Antibody Fv variants against a bdelloid C2 domain-containing protein

Our target is a C2 domain-containing protein from Bdelloidea: MSKEHGTLKVTIVEGRHLKDEDIVGKNDAYVEVYLDKDYKQRTKTIRNSNNPKWDEKFTFNLKRDHDDLHLHVYDDDTVGKDSIGSAKIDLRKHDFTKGAYDEWVKLPALLGLRSKGEIHVIIDHHT

Our starting antibody Fv, numbered sequentially along each chain, is: VH: QVQLVQSGAEVKKPGASVKVSCKGSGYTFTNNYIHWVRQAPGQRLEWIGEIYFKNGETKYNQKFKGRVTLTVDISASTAYMELSSLRSEDTAVYYCAREDLEKDDMIWGQGTLVTVSS VL: DVVMTQSPLSLPVTPGEPASISCRSSQSLKENLNYSNLNWYLQKPGQSPQLLIYGDFVRASGVPDRFSGSGSGTDFTLKISRVEAEDVGVYYCMQGYQLPYTFGQGTKVEIK

The predicted pose of the binder on its target:
């Protein structure tokens, strides 16, 4: 058995600037988080804020084919959900023996001079 | 449906100017950028510049500095690109493209052929 | 200016088989640890370009999931898991990292 197993602990701490400064309005934001699409977890919705603070922790069983942690940020409305943005964190690029991953993850925009905001994510691996 | 309709093909002599229009339909043009991109025969796509529709702020490719002017007419839902001091090398298809800041999409016009010949 | 280099420039394909297009930038396009500002466009015959991928991996609205993007910093790949006849055209990578935005040469994808 060559691939590490164990528990991935993910903290979705907060978001910031979840709307381009040129766009009016505030989100009712939540974050959907998963290693694969068959087992998704989500934060509660924080109403009326482009800088929500969730401080929510999630636990996943890490499997051999889990290379990425996926985040999808949604605006929760009465008709359904609208995507604010998505991010993908390559777990292979972080050495968890040296400590937790602890970063502000920028949500991709069409161009680098635009802003869709960032999510503060903490990831730790327990074998 | 969001559509961008550009003005028709133009034939110009060297030294002249051309003004290409880009009219939007399907919704308002307030929270978007209009980009202009050209492609000369056998050449790469080349970004010319952008304009923020809401306030008219522009950024230009320095290659075109002094020769290109981007403008908008908000009431007409129309963006314009004017290119002056035309040369034969400016022969190209000119596209407008709308970047939607909310939907993260890019919708292109049909293109306008500008031919510069003596 | 950032130079974008695609390979191959011509890619004959058989429907139902995978296809892969490479794009390399002359400098890093990395915004942060998670993505780079690399976009992919498709220009089908007789049509305007259409956005496929932005942020090196994010599919634009309405783009089928047989299209996927990946890369890191300077080396990027567009993959089509199963090519369909409607996928023919010229594919362009574009860097959105710094002005002026620049495009690759294009890769012409056509059916064998």
């Amino acid at each position: 058995m060559s691939k590490e197993h164990g528990t991935l602990k993910v903290t979705i701490v907060e978001g910031r600037h979840l709307k381009d400064e040129d766009i009016v309005g505030k989100n009712d934001a939540y974050v959907e988080v998963y290693l694969d699409k068959d087992y998704k977890q989500r934060t509660k919705t924080i109403r009326n804020s482009n800088n929500p603070k969730w401080d929510e922790k999630f636990t996943f069983n890490l499997k051999r084919d889990h290379d990425d942690l996926h985040l999808h940020v949604y605006d929760d409305d009465t008709v359904g959900k609208d995507s604010i943005g998505s991010a993908k964190i390559d777990l292979r690029k972080h050495d968890f023996t040296k400590g937790a991953y602890d970063e502000w993850v920028k949500l991709p925009a069409l161009l680098g001079l635009r802003s869709k905001g960032e999510i503060h994510v903490i990831i730790d691996h327990h074998t | 449906q969001v559509q961008l309709v550009q003005s028709g093909a133009e034939v110009k002599k060297p030294g002249a100017s051309v003004k290409v229009s880009c009219k939007g339909s399907g919704y308002t043009f307030t929270n978007n950028y209009i980009h202009w991109v050209r492609q000369a025969p056998g050449q790469r796509l080349e970004w010319i510049g952008e304009i923020y529709f809401k306030n008219g702020e522009t950024k230009y490719n320095q290659k075109f500095k002094g020769r290109v002017t981007l403008t908008v007419d908000i009431s007409a839902s129309t963006a314009y690109m004017e290119l002056s001091s035309l040369r034969s090398e400016d022969t190209a298809v000119y596209y407008c493209a709308r970047e939607d800041l909310e939907k993260d999409d890019m919708i292109w016009g049909q293109g306008t052929l500008v031919t510069v010949s003596s | 200016d950032v130079v974008m280099t695609q390979s191959p420039l011509s890619l004959p394909v058989t429907p139902g088989e995978p296809a892969s297009i490479s794009c390399r930038s002359s400098q890093s396009l990395k915004e942060n640890l998670n993505y780079s500002n690399l976009n992919w466009y498709l220009q089908k015959p007789g049509q305007s370009p259409q956005l496929l991928i932005y942020g090196d991996f994010v599919r634009a609205s309405g783009v089928p999931d047989r299209f996927s993007g990946s890369g890191s910093g300077t080396d990027f790949t567009l993959k089509i898991s199963r090519v369909e006849a409607e996928d023919v055209g010229v594919y362009y990578c574009m860097q959105g990292y710094q002005l002026p935005y620049t495009f690759g040469q294009g890769t012409k994808v056509e059916i064998k």

Every structure and outcome here is computed rather than measured, with binding predicted from how a model scores the interface.

1. We begin with H:Y33W and L:F57E, where H: and L: mark the heavy and light chains and target residues go unprefixed. Predicted binding is essentially unchanged. In CDR-H1, tryptophan rests against R114 just as tyrosine does. In CDR-L2, glutamate gives up the phenylalanine's contacts with A87, K88 and P108 for a salt bridge to K88. Elsewhere, H:E57 comes close to the like-charged D22. Gains and costs may cancel, and the starting sequence remains our baseline, the design to beat.

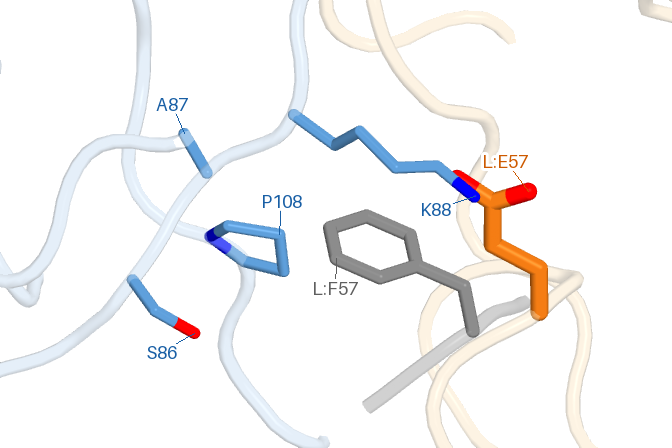
L:F57E beside S86, A87, K88 and P108, with the old side chain in gray, the new one in orange and target residues in blue. Here and below, any dashes link polar atoms that lie close in one sampled model; the discussion ignores those that don't recur across predictions.

2. Next come H:E99M and H:D104E, both in CDR-H3. The modelled interface deteriorates sharply. In the baseline, H:E99 forms a salt bridge with R114 and touches L111, while H:D104 pairs with K116 and touches L110. The variant cannot be placed reliably, so we reason from those old contacts. Methionine removes a charge facing R114, and glutamate pushes the other charge one carbon farther out. Either could be responsible.

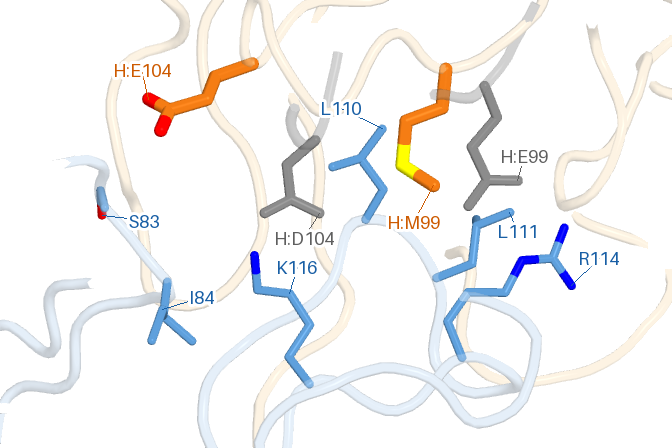
H:D104E and H:E99M, overlaid on the baseline pose, near L110, L111, R114 and K116.

3. Now take H:Y33E with L:F57D. This design is far inferior by the score. Two aromatic rings, one against R114 and the other across A87, K88 and P108, give way to acids. You might expect the nearby arginine and lysine to welcome them, but no dependable binding geometry emerges. Plausibly, charge cannot make up for losing both broad packing surfaces.

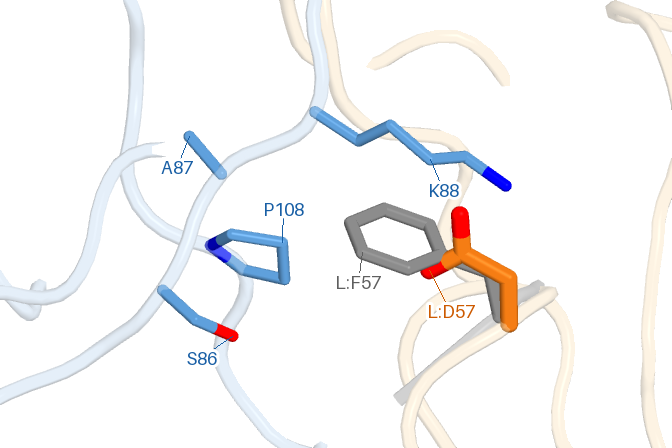
L:F57D, overlaid on the baseline pose, near A87, K88 and P108.

4. This design pairs H:Y33F with L:M94I. Predicted binding is reduced. The first swap takes the hydroxyl off the ring beside R114. The second puts a branched side chain into CDR-L3, where methionine only grazes L111. The new pose is uncertain, and the old contacts do not tell us which modest change matters.

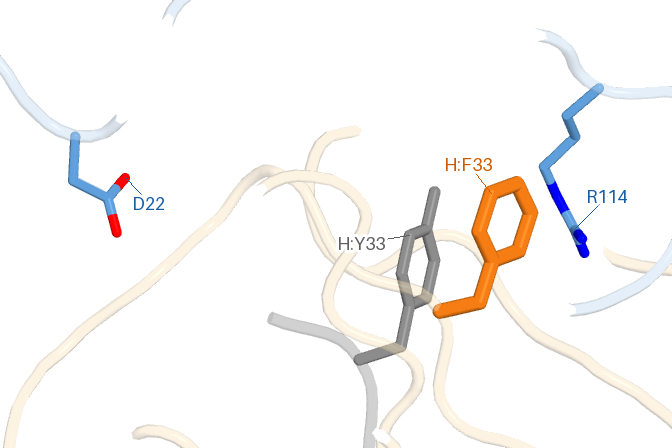
H:Y33F with target residues D22 and R114.

5. Here we combine H:D104E with L:Y101P. The pair is predicted to weaken binding. The acid facing K116 grows longer, and CDR-L3 loses the tyrosine that lies against L111. Proline offers much less surface to a leucine and may also bend the loop, although without a trustworthy pose that remains an inference.

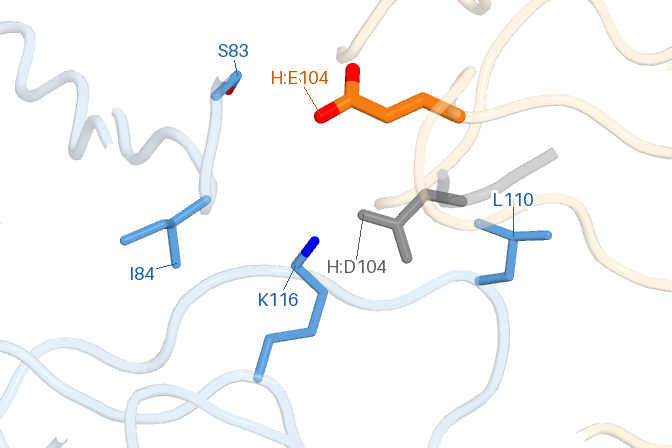
H:D104E, overlaid on the baseline pose, near L110 and K116.

6. We turn to CDR-L1, with L:N32S and L:N37R. The modelled interface improves. Serine, like the asparagine before it, only brushes K106. At L:37, asparagine simply touches L111, whereas arginine lies along L111 and G112 and hydrogen-bonds to the backbone of L111 and R114. H:H35 also gains contact with L111, and H:E99 with L110. The arginine's reach is a tempting explanation, but the swaps are not tested apart. Both enter the baseline.

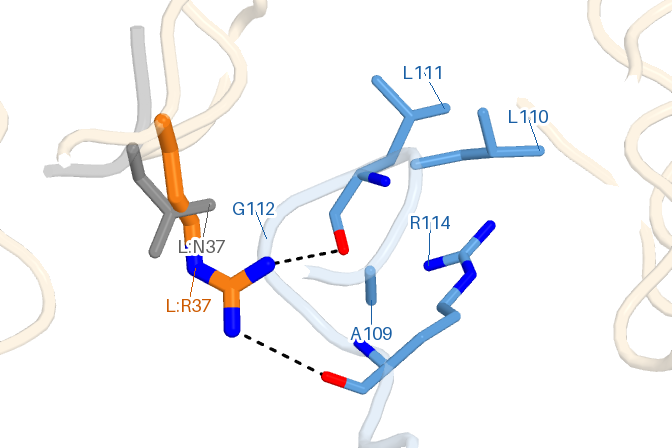
L:N37R beside L110, L111, G112 and R114.

7. On that new baseline we try L:Y54F and L:Y101G. Predicted binding is greatly reduced. L:Y54 is a framework residue covering P108, A109 and L110, and phenylalanine keeps its ring but drops its hydroxyl. Glycine removes the entire side chain that meets L111. The model settles on no reliable arrangement. Uncovering that leucine seems the larger disturbance, though the hydroxyl could matter too.

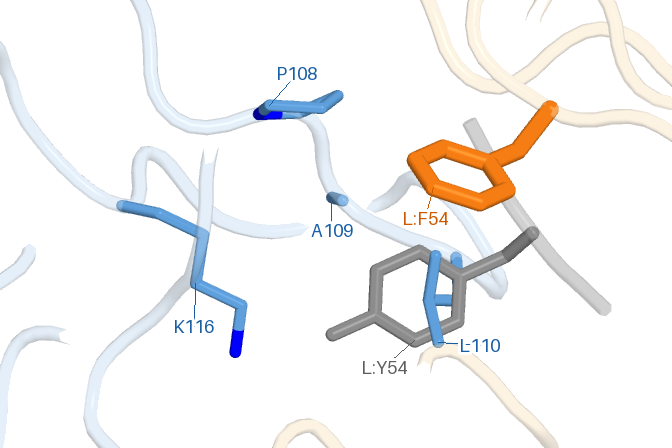
L:Y54F with P108, A109, L110 and K116.

8. Consider H:E99R together with L:Y35L. By the score, the result is far inferior. Arginine puts a positive charge where glutamate pairs with R114 and touches L110 and L111. In CDR-L1, leucine replaces a ring spanning K106, L107 and P108. Repulsion and lost packing are both reasonable suspects, but the variant's placement is too doubtful to show either.

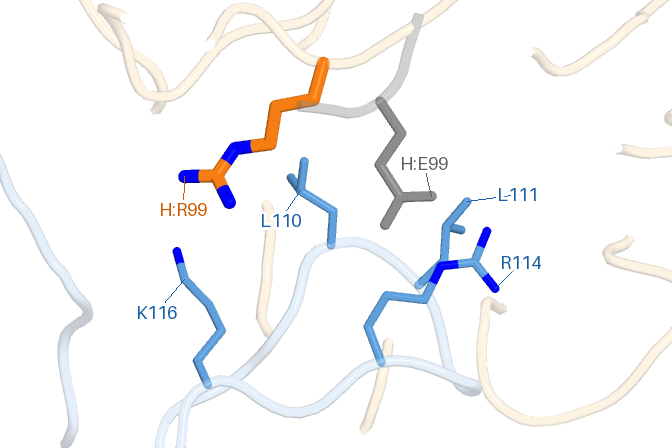
H:E99R, overlaid on the baseline pose, near L110, L111, R114 and K116.

9. Back in CDR-H1, we have H:N31R and H:Y33F. These swaps are predicted to weaken binding. Arginine extends the asparagine's contact with I23 to D22 and V24, and phenylalanine still meets R114, so the contacts do not explain the loss. H:Y33F also appears in design 4, which hints that the hydroxyl is useful, though each time it has a companion swap.

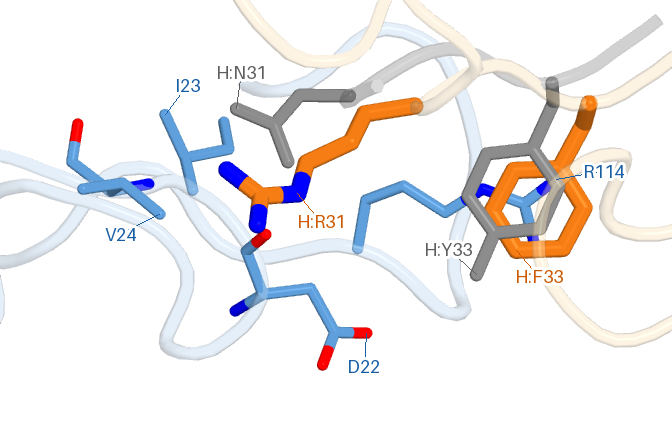
H:N31R and H:Y33F with D22, I23, V24 and R114.

10. We move to two neighbours in CDR-L2, with L:F57W and L:V58Q. The modelled interface deteriorates. Tryptophan keeps A87 and K88 and adds S86, while glutamine hydrogen-bonds to the S86 backbone. However, both positions let go of P108, and H:L101 loses contact with R114. The original nonpolar fit around the proline may be worth more than the new hydrogen bond.

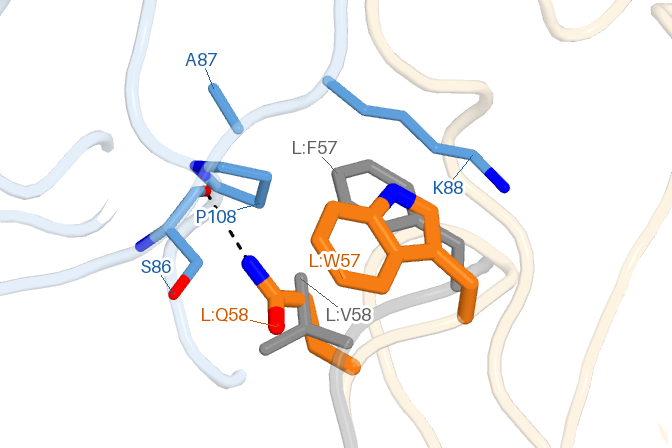
L:F57W and L:V58Q beside S86, A87, K88 and P108.

11. Now we make H:D104N and L:R37N, the latter restoring the starting residue. This design is superior by the score. H:N104 gives up the salt bridge but still lies against K116, and it also meets L110. L:N37 replaces the arginine's contacts with a hydrogen bond to the G112 backbone. H:E102 gains a backbone hydrogen bond to K116, while H:H35 and H:E99 lose their leucine contacts. A neutral amide may sit more comfortably than an acid beside L110, but we cannot divide the credit. Both swaps carry forward, alongside L:N32S.

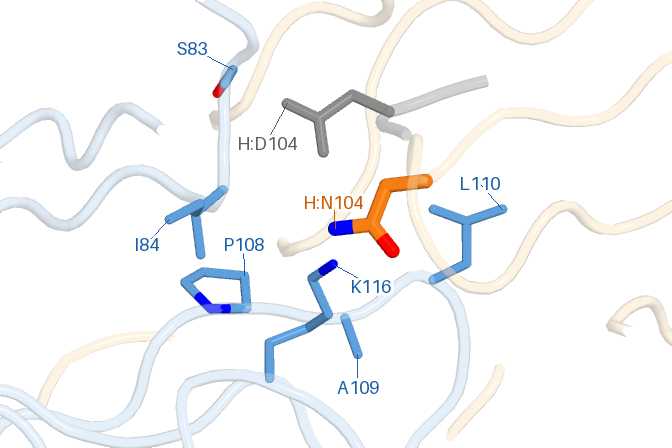
H:D104N near P108, A109, L110 and K116.

12. This design introduces tyrosines through H:L101Y and L:N37Y. Predicted binding is reduced. H:Y101 retains the leucine's contacts with I23, R114 and K116 and adds hydrogen bonds to the backbone of D20 and S115. L:Y37 touches L111 and G112 but forfeits the hydrogen bond to G112. Meanwhile, packing is lost between H:N104 and K116, H:M106 and L110, and L:S32 and K106. Perhaps the bulkier rings make their contacts at their neighbours' expense.

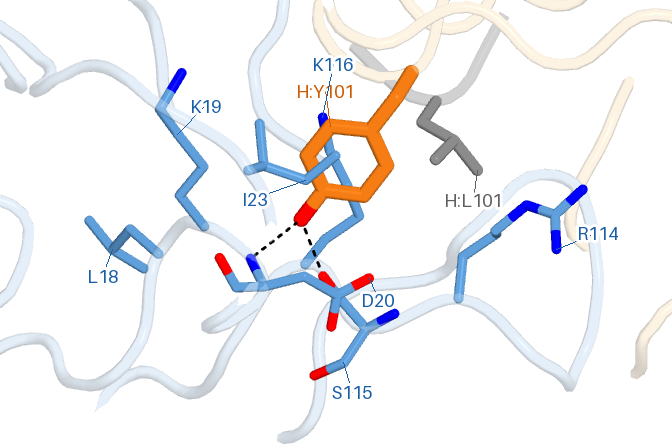
H:L101Y among D20, I23, R114, S115 and K116.

13. Here is a single swap in CDR-H3, H:E102Y. It is predicted to strengthen binding. Where glutamate touches I23, tyrosine settles against K19, D20, E21 and D82 and hydrogen-bonds to D75, keeping the backbone bond to K116. H:L101 loses I23 and L:S32 loses K106. This time the credit belongs to one swap. A neutral ring with a hydrogen-bond donor probably suits this largely acidic patch better than another acid does. It joins the baseline.

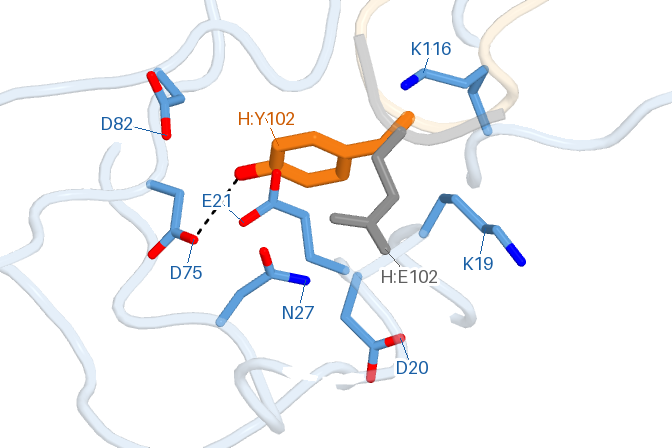
H:E102Y among K19, D20, E21, D75, D82 and K116.

14. We now try H:N104E with L:V58H. The modelled interface deteriorates markedly. In this baseline, H:N104 hydrogen-bonds to the P108 backbone and touches L110 and K116. Glutamate trades those for a salt bridge to K116. Histidine only skims K88 and P108, where valine fits against S86 and P108. Some contacts appear, including a hydrogen bond from H:H35 to R114, but H:Y102 loses its bonds to D75 and K116. All three designs carrying glutamate at H:104 are inferior, suggesting a poor fit, though it is never tested alone.

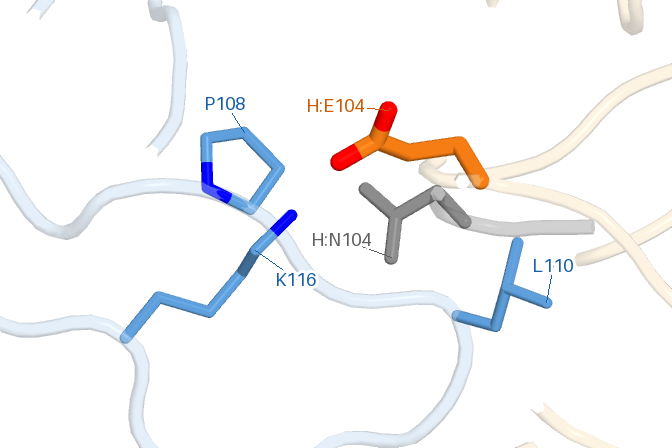
H:N104E near P108, L110 and K116, with the old binder overlaid on the new pose.

Design 13 is the best overall, and far superior to the start by the score. It carries H:E102Y, H:D104N and L:N32S: VH: QVQLVQSGAEVKKPGASVKVSCKGSGYTFTNNYIHWVRQAPGQRLEWIGEIYFKNGETKYNQKFKGRVTLTVDISASTAYMELSSLRSEDTAVYYCAREDLYKNDMIWGQGTLVTVSS VL: DVVMTQSPLSLPVTPGEPASISCRSSQSLKESLNYSNLNWYLQKPGQSPQLLIYGDFVRASGVPDRFSGSGSGTDFTLKISRVEAEDVGVYYCMQGYQLPYTFGQGTKVEIK

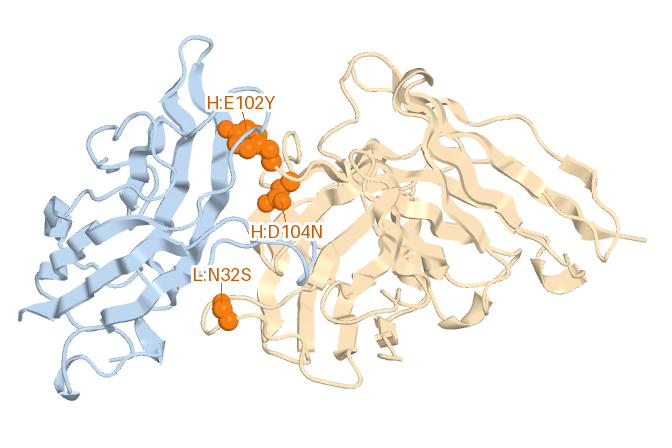
The whole final complex, with the target in pale blue, the binder in pale orange and side chains that differ from the start as orange spheres.

So what does this target want? The predictions favor aromatic and nonpolar cover for its loop from P108 to L113, supplied by L:Y35, L:Y54, L:F57, L:V58 and L:Y101, with help from L:L51, L:L99 and H:M106. They favor acids at H:50 and H:99 facing R114, with tyrosine at H:33 alongside. In CDR-H3, they favor tyrosine at H:102 reaching D75 and, less certainly, a small neutral amide at H:104. The warnings all come from paired swaps: avoid removing the acid at H:99, stripping the ring from L:101, placing glutamate at H:104 or giving up the packing around P108. And do not assume that an extra salt bridge or a larger side chain will improve predicted binding.